Client: The target is a lipoprotein with this sequence: MKKLSPLLILLFLFLSSCKSKTAVSIPDDPSPEKVEIIKLPVSEVSEAKKTKAYELGKRVLMTCNTSKFKPFNESEATPSVIKNTTLERLTKTCTKFRQFYGTFKDLNLIEVYKDPATATTIFRFKALYTKKIANKELRVFMNEEEKVSAIKSMDWMDSLSKM

The starting minibinder is: QPLLSRDEFIRRVATAAVTKGLSKKEVLERIREWVKENMFFFGGDEPPDEAYEDEVLDLVVEYYRENKPELEALAQ

Structure prediction before any mutation:
Amino acid sequence: MKKLSPLLILLFLFLSSCKSKTAVSIPDDPSPEKVEIIKLPVSEVSEAKKTKAYELGKRVLMTCNTSKFKPFNESEATPSVIKNTTLERLTKTCTKFRQFYGTFKDLNLIEVYKDPATATTIFRFKALYTKKIANKELRVFMNEEEKVSAIKSMDWMDSLSKM
Amino acid sequence: QPLLSRDEFIRRVATAAVTKGLSKKEVLERIREWVKENMFFFGGDEPPDEAYEDEVLDLVVEYYRENKPELEALAQ
């Protein structure tokens, strides 16, 4: 509804006067998040953690190849990851993945980062697919309990190396 | 709709920002939509990846700065 501009303006003013003074002046006004992620030498990260990140990330991406997914358990992932990584939810992505990327082949670990604000280790994999246009990465997030806390697939982000 | 590469998306958003007078909020909304098409979140309850959105925004701003005369000529 494009003709509600006066109402939207009024709502904006209320939000500015009611909460922006208190909530906005807090922590992330300068937004210096780039200094919060530290690149780790891959050799300094334990082989057990690297293997776990690889195998669990691969399990997710193989779902579209096999139509099977062994659910994560509580030693592998956080409750929210367990709840949200089901065969049903993963399968919903498969048409788009096949259309744009083709068939998943493998993961190659390229970089590892630490996010001290969340105490999270981020394993950055090059995700290989059969279509040449696919330039993909998979990030596997692992908390201090060595449980996967998030998994994200996206186009390879050149500037992450600068973070 | 077709999946745009990052470079093509950046060029289109920067061009639209100048020719249509998009606010920063409107640019960010377009970036979030593009990220939704290009990022698949397979677990956790985390919000959209703000770091990736911020990176794309920085690239849009950089493209605008590097091409400002050409872009502003198009807005004529």

Consultant: All the structures and outcomes here are computed predictions, and none has been measured in an experiment.

Client: The first step is F40L. The binder's F40, on its strand, rests against target T93, K96 and F97 and pairs its backbone with S153. What happens?

Consultant: Predicted binding is weaker, so the starting design remains the parent sequence. The variant has no reliable pose to read contacts from, but leucine may cover this patch less well than an aromatic ring.

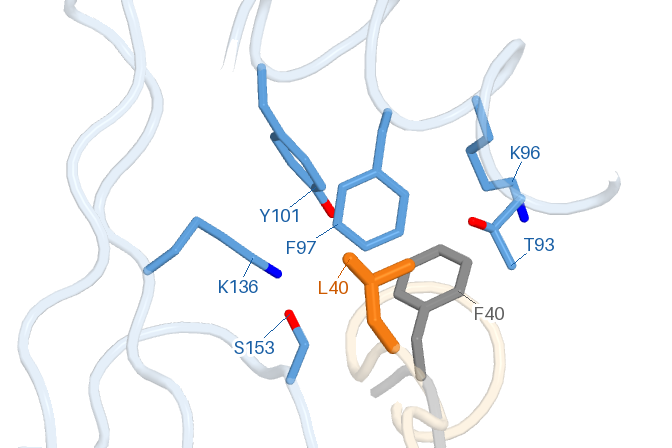
F40L is overlaid on the earlier pose near target T93, K96 and F97, with the old side chain gray, the new one orange and target residues blue. Each close-up shows one of several predicted models, with close polar atoms joined by dashes; the discussion ignores those that don't recur across predictions.

Client: What about Y52F, in the binder's third helix, where tyrosine lies against target M157?

Consultant: Predicted binding is essentially unchanged, and Y52 stays. Phenylalanine also meets M157, suggesting that the hydroxyl adds little.

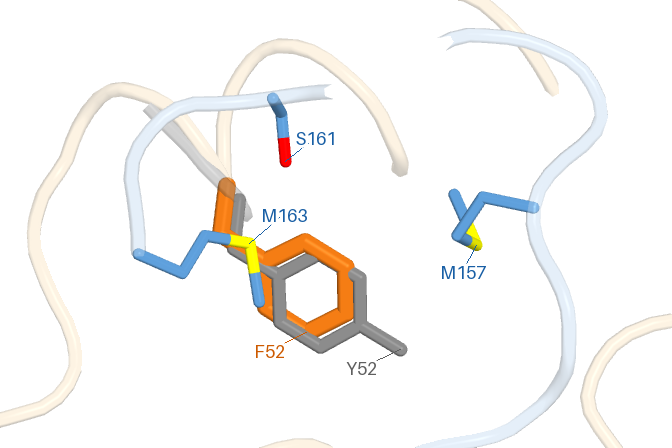
Y52F is shown near target M157, with the old binder overlaid on the new pose.

Client: In the binder's first helix, R6 forms a salt bridge with target D158. How does R6L fare?

Consultant: Computed binding goes up sharply, and this becomes the parent sequence. L6 nestles against target D155 and M157, and its backbone hydrogen-bonds to D155. The binder repositions, bringing its L59 onto M157 and its E55 into a salt bridge with target R139. Burying nonpolar surface around the methionine probably outweighs the lost charge pair.

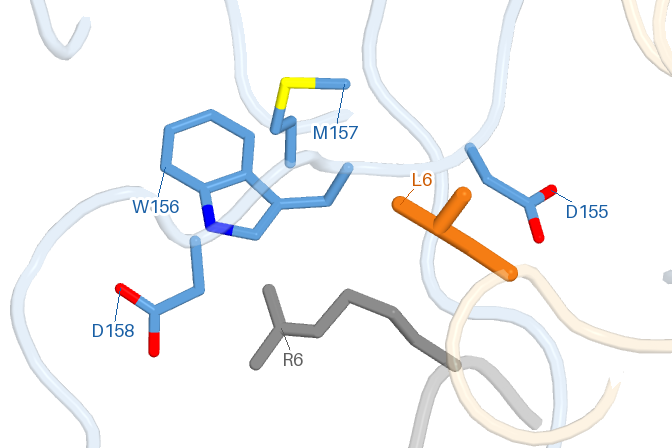
R6L is shown with target D155, W156, M157 and D158.

Client: And M39N, at a binder loop residue that touches target M154?

Consultant: The two are about level by the score, so M39 stays. Asparagine still contacts M154. In an altered pose, binder N38 gains hydrogen bonds to target K136 and D155 while binder E55 loses its salt bridge, changes that may cancel out.

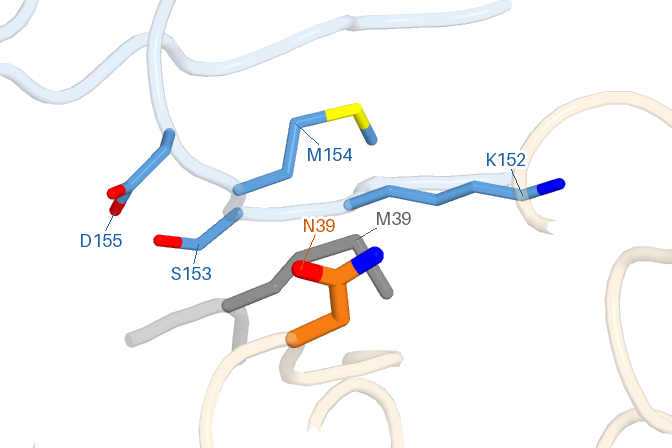
M39N is shown beside target M154 and D155.

Client: E37K reverses a charge in the binder's second helix. E37 has a salt bridge and a backbone hydrogen bond to target K96. What follows?

Consultant: Computed binding hardly moves, and the mutation is not kept. K37 only grazes K96, but the binder shifts and its N38 hydrogen-bonds to target D155, which may compensate.

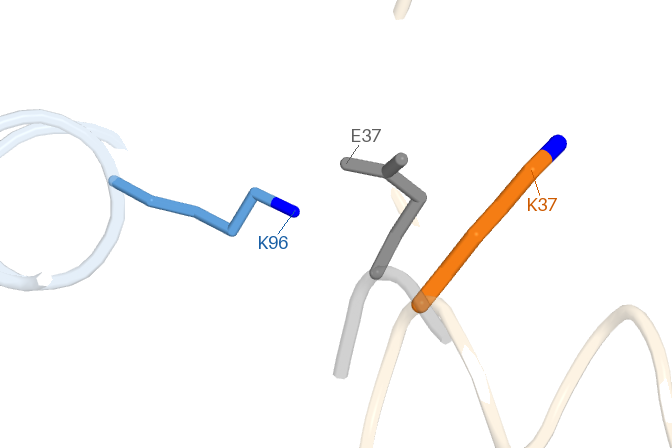
E37K is shown with target K96.

Client: What does L6N do, given that the binder's leucine sits against target D155 and M157?

Consultant: Predicted binding is reduced, so L6 stays. Asparagine keeps the D155 contacts and adds a hydrogen bond to the backbone of target W156, but neither it nor binder E55 packs against M157. This supports the idea that covering the methionine matters.

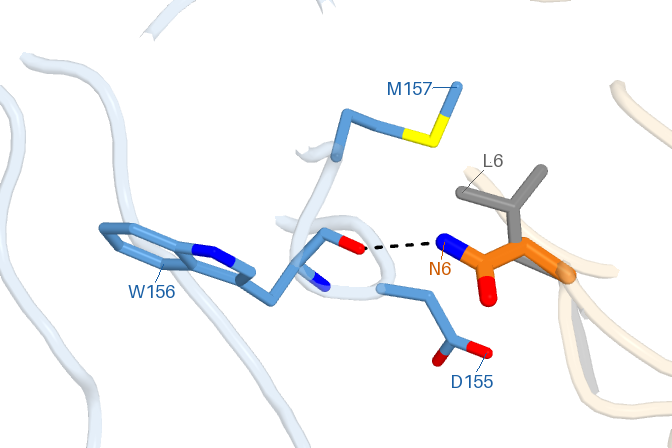
L6N is shown near target D155, W156 and M157, with the old binder overlaid on the new pose.

Client: D49E lengthens a binder loop residue that forms a salt bridge with target K152. What is the result?

Consultant: It is inferior by the score, and D49 is retained. The pose moves and glutamate finds no lasting partner. Since the charge is the same, the bridge seems to depend on side-chain length.

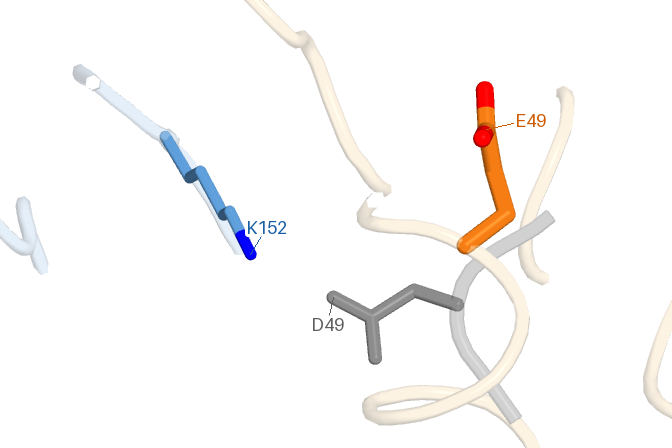
D49E is shown with target K152.

Client: On the binder's strand, F42 contacts target V60, L90, L138, I151 and S153, and pairs its backbone with I151. How about F42L?

Consultant: Predicted binding is stronger, and F42L joins R6L in the parent sequence. Leucine trades target L138 for T93 and F97, keeping the rest. As the binder resettles, its G43 pairs with target I151, its G44 hydrogen-bonds to target N84, and its E46 forms a salt bridge with target R89. A smaller hydrophobic side chain may let the strand and following loop sit closer.

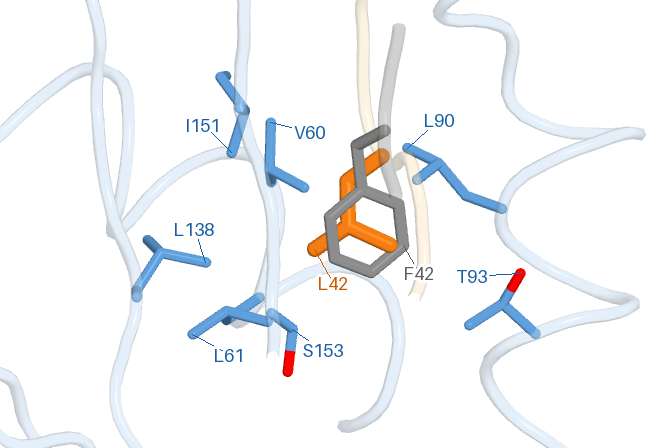
F42L is shown among target V60, L90, T93, L138 and I151.

Client: Next door, binder G43 has that backbone pairing with target I151. What does G43Y do?

Consultant: Computed binding goes down steeply, so glycine stays. Tyrosine reaches target V81 and A150, but the backbone pairing disappears, as does binder E46's salt bridge. There is probably too little room for a ring with the strand in place.

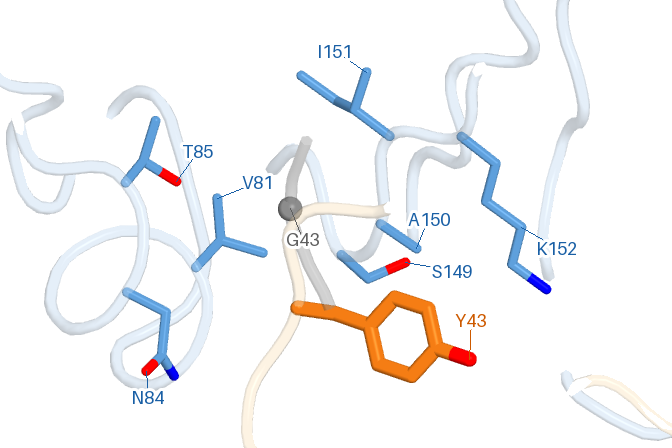
G43Y is shown near target V81, A150 and I151.

Client: The binder's loop residue D45 only brushes target S80 and N84. What comes of D45Y?

Consultant: Predicted binding is much weaker, and the mutation is dropped. Tyrosine lies against target N84 and R89 and hydrogen-bonds to R89, but the pose changes and binder E46 and E55 lose their salt bridges. The new contacts apparently cost more than they return.

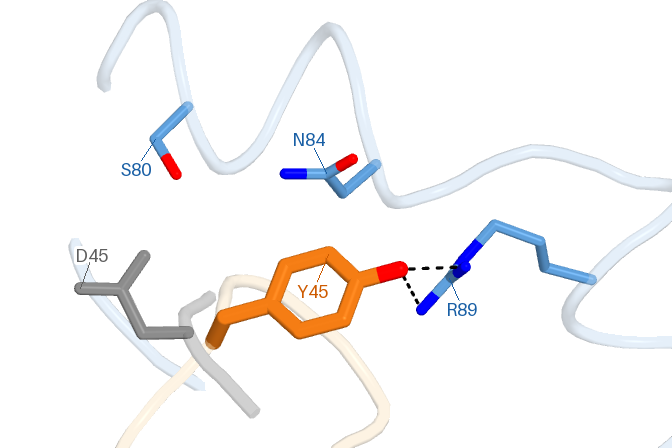
D45Y is shown with target S80, N84 and R89.

Client: What about F40M, replacing the binder's ring against target T93, K96 and F97?

Consultant: That is far inferior by the score, so F40 remains. Methionine touches the same residues and keeps the backbone pairing with target S153, so the contacts don't explain the drop. A flat, rigid ring may simply fit better than a flexible chain.

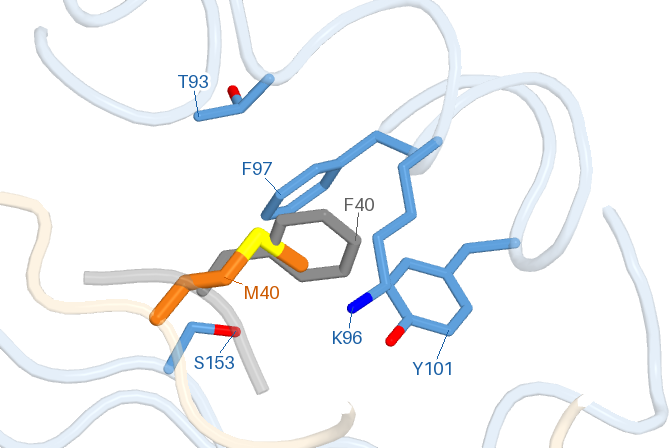
F40M is shown with target T93, K96, F97 and S153.

Client: In the binder's third helix, E55 has a salt bridge with target R139 and leans on M157. How does E55F do?

Consultant: Predicted binding is greatly reduced, and E55 stays. No dependable pose emerges, so the reason is uncertain, though phenylalanine cannot supply the charge that pairs with R139.

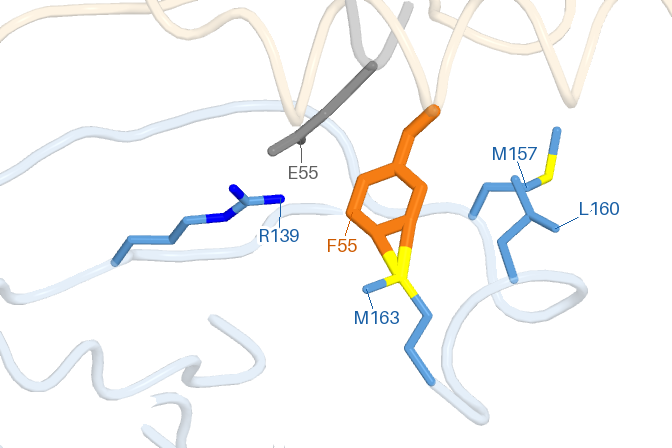
E55F is shown near target R139 and M157.

Client: F41V alters a binder strand residue that lies along target K152. What is the effect?

Consultant: Predicted binding is improved, and F41V enters the parent sequence. Valine gives up the K152 packing, while its backbone hydrogen-bonds to target R89. Binder L22 also gains a backbone hydrogen bond to target S25. Valine's branched shape favors strands, which may help hold this segment against the target.

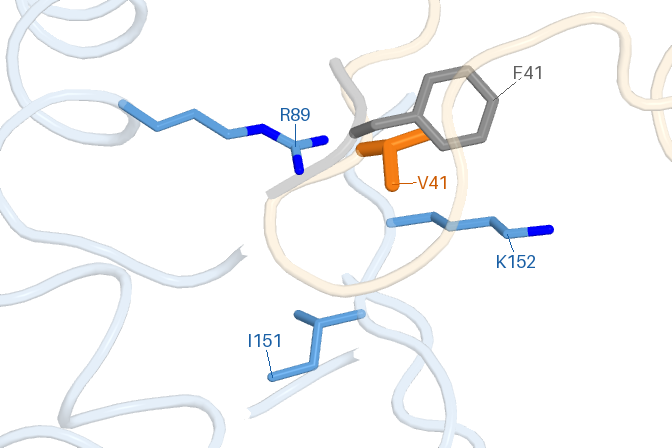
F41V is shown with target R89, I151 and K152.

Client: F40I puts a branched residue beside it, where the binder's ring meets target T93, K96 and F97. What then?

Consultant: Computed binding goes down, and F40 is kept. Isoleucine preserves the backbone pairing with target S153 but packs only against F97, and the pose shifts. As with leucine and methionine, an aliphatic chain seems a poor substitute for the ring's broad face.

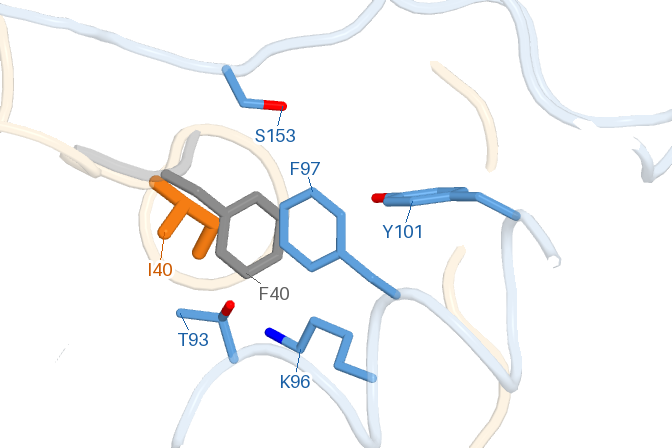
F40I is shown with target T93, K96, F97 and S153.

Client: And E37R, where the binder's glutamate still forms its salt bridge with target K96?

Consultant: Predicted binding is weaker, so E37 stays. Arginine makes no persistent contact, and binder L22 and V41 lose their hydrogen bonds to the target while binder L42 loses target T93. Charge reversal alone is an incomplete explanation, since lysine is tolerated in an earlier parent sequence. The difference may be that binder N38 gains no compensating bonds here.

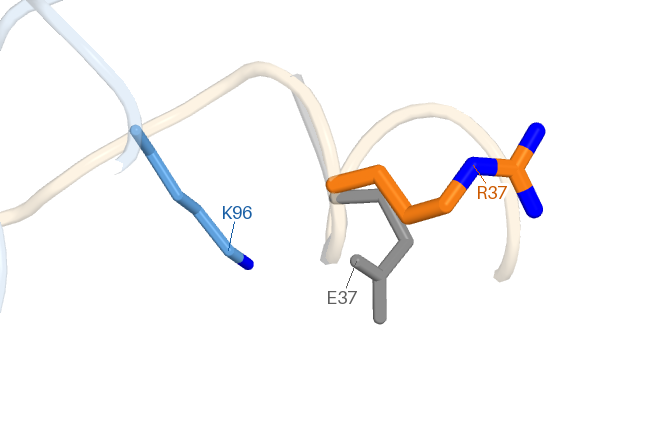
E37R is shown with target K96.

Client: What about S23T, at a binder loop residue in marginal contact with target S25?

Consultant: Predicted binding is about the same, and S23 is retained. Threonine has no stable target contact, so this side chain probably contributes little.

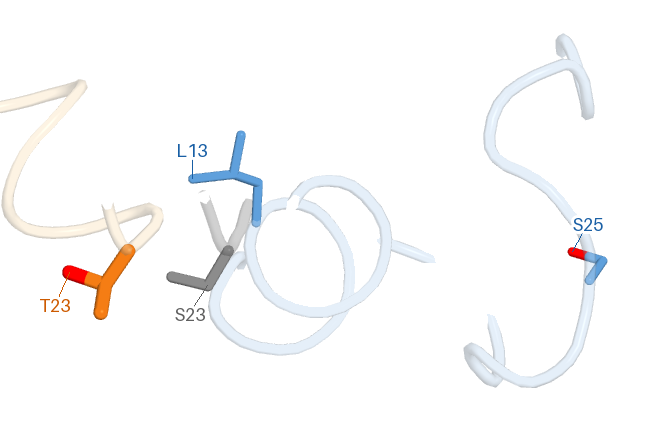
S23T is shown near target L13 and S25.

Client: Which design comes out best overall?

Consultant: The one carrying R6L/F41V/F42L, with a confidently modelled interface and far stronger predicted binding than the start: QPLLSLDEFIRRVATAAVTKGLSKKEVLERIREWVKENMFVLGGDEPPDEAYEDEVLDLVVEYYRENKPELEALAQ

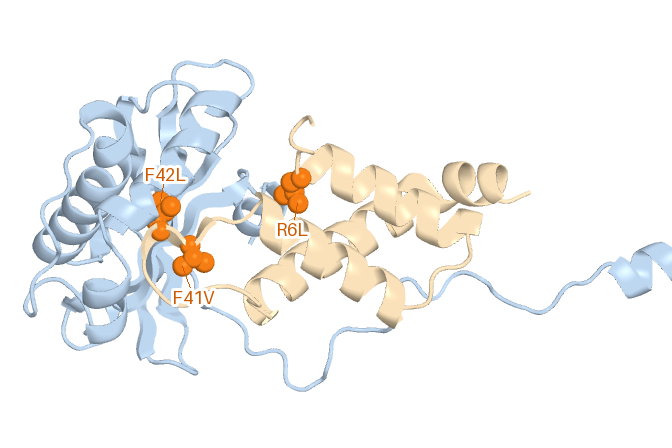
The final complex shows the target in pale blue and the binder in pale orange, with the R6L/F41V/F42L side chains as orange spheres.

Client: So what does this target want from a binder?

Consultant: The predictions favor a binder strand that pairs its backbone with target I151 and S153. Along that strand, they prefer phenylalanine at 40 against target T93, K96 and F97, strand-forming valine at 41, and leucine at 42 in the hydrophobic pocket around target V60, L90 and I151. Glycine at 43 continues the pairing. Size has to be judged site by site, since swapping phenylalanine for leucine helps at 42 and hurts at 40.

Beyond the strand, they favor a nonpolar residue at binder position 6 against target M157. They also favor keeping acidic side chains opposite the target's basic ones: binder E46, D49 and E55 meet target R89, K152 and R139, respectively. Binder E37 pairs with target K96, though the evidence that it is needed is mixed, and binder positions 23, 39 and 52 tolerate the one substitution tried at each.

The binder changes they disfavor are aliphatic replacements at 40, aromatic rings at 43, 45 or 55, asparagine at 6, a longer acid at 49 and arginine at 37. New local contacts appear to be a poor trade when they cost the backbone pairing or salt bridges around them.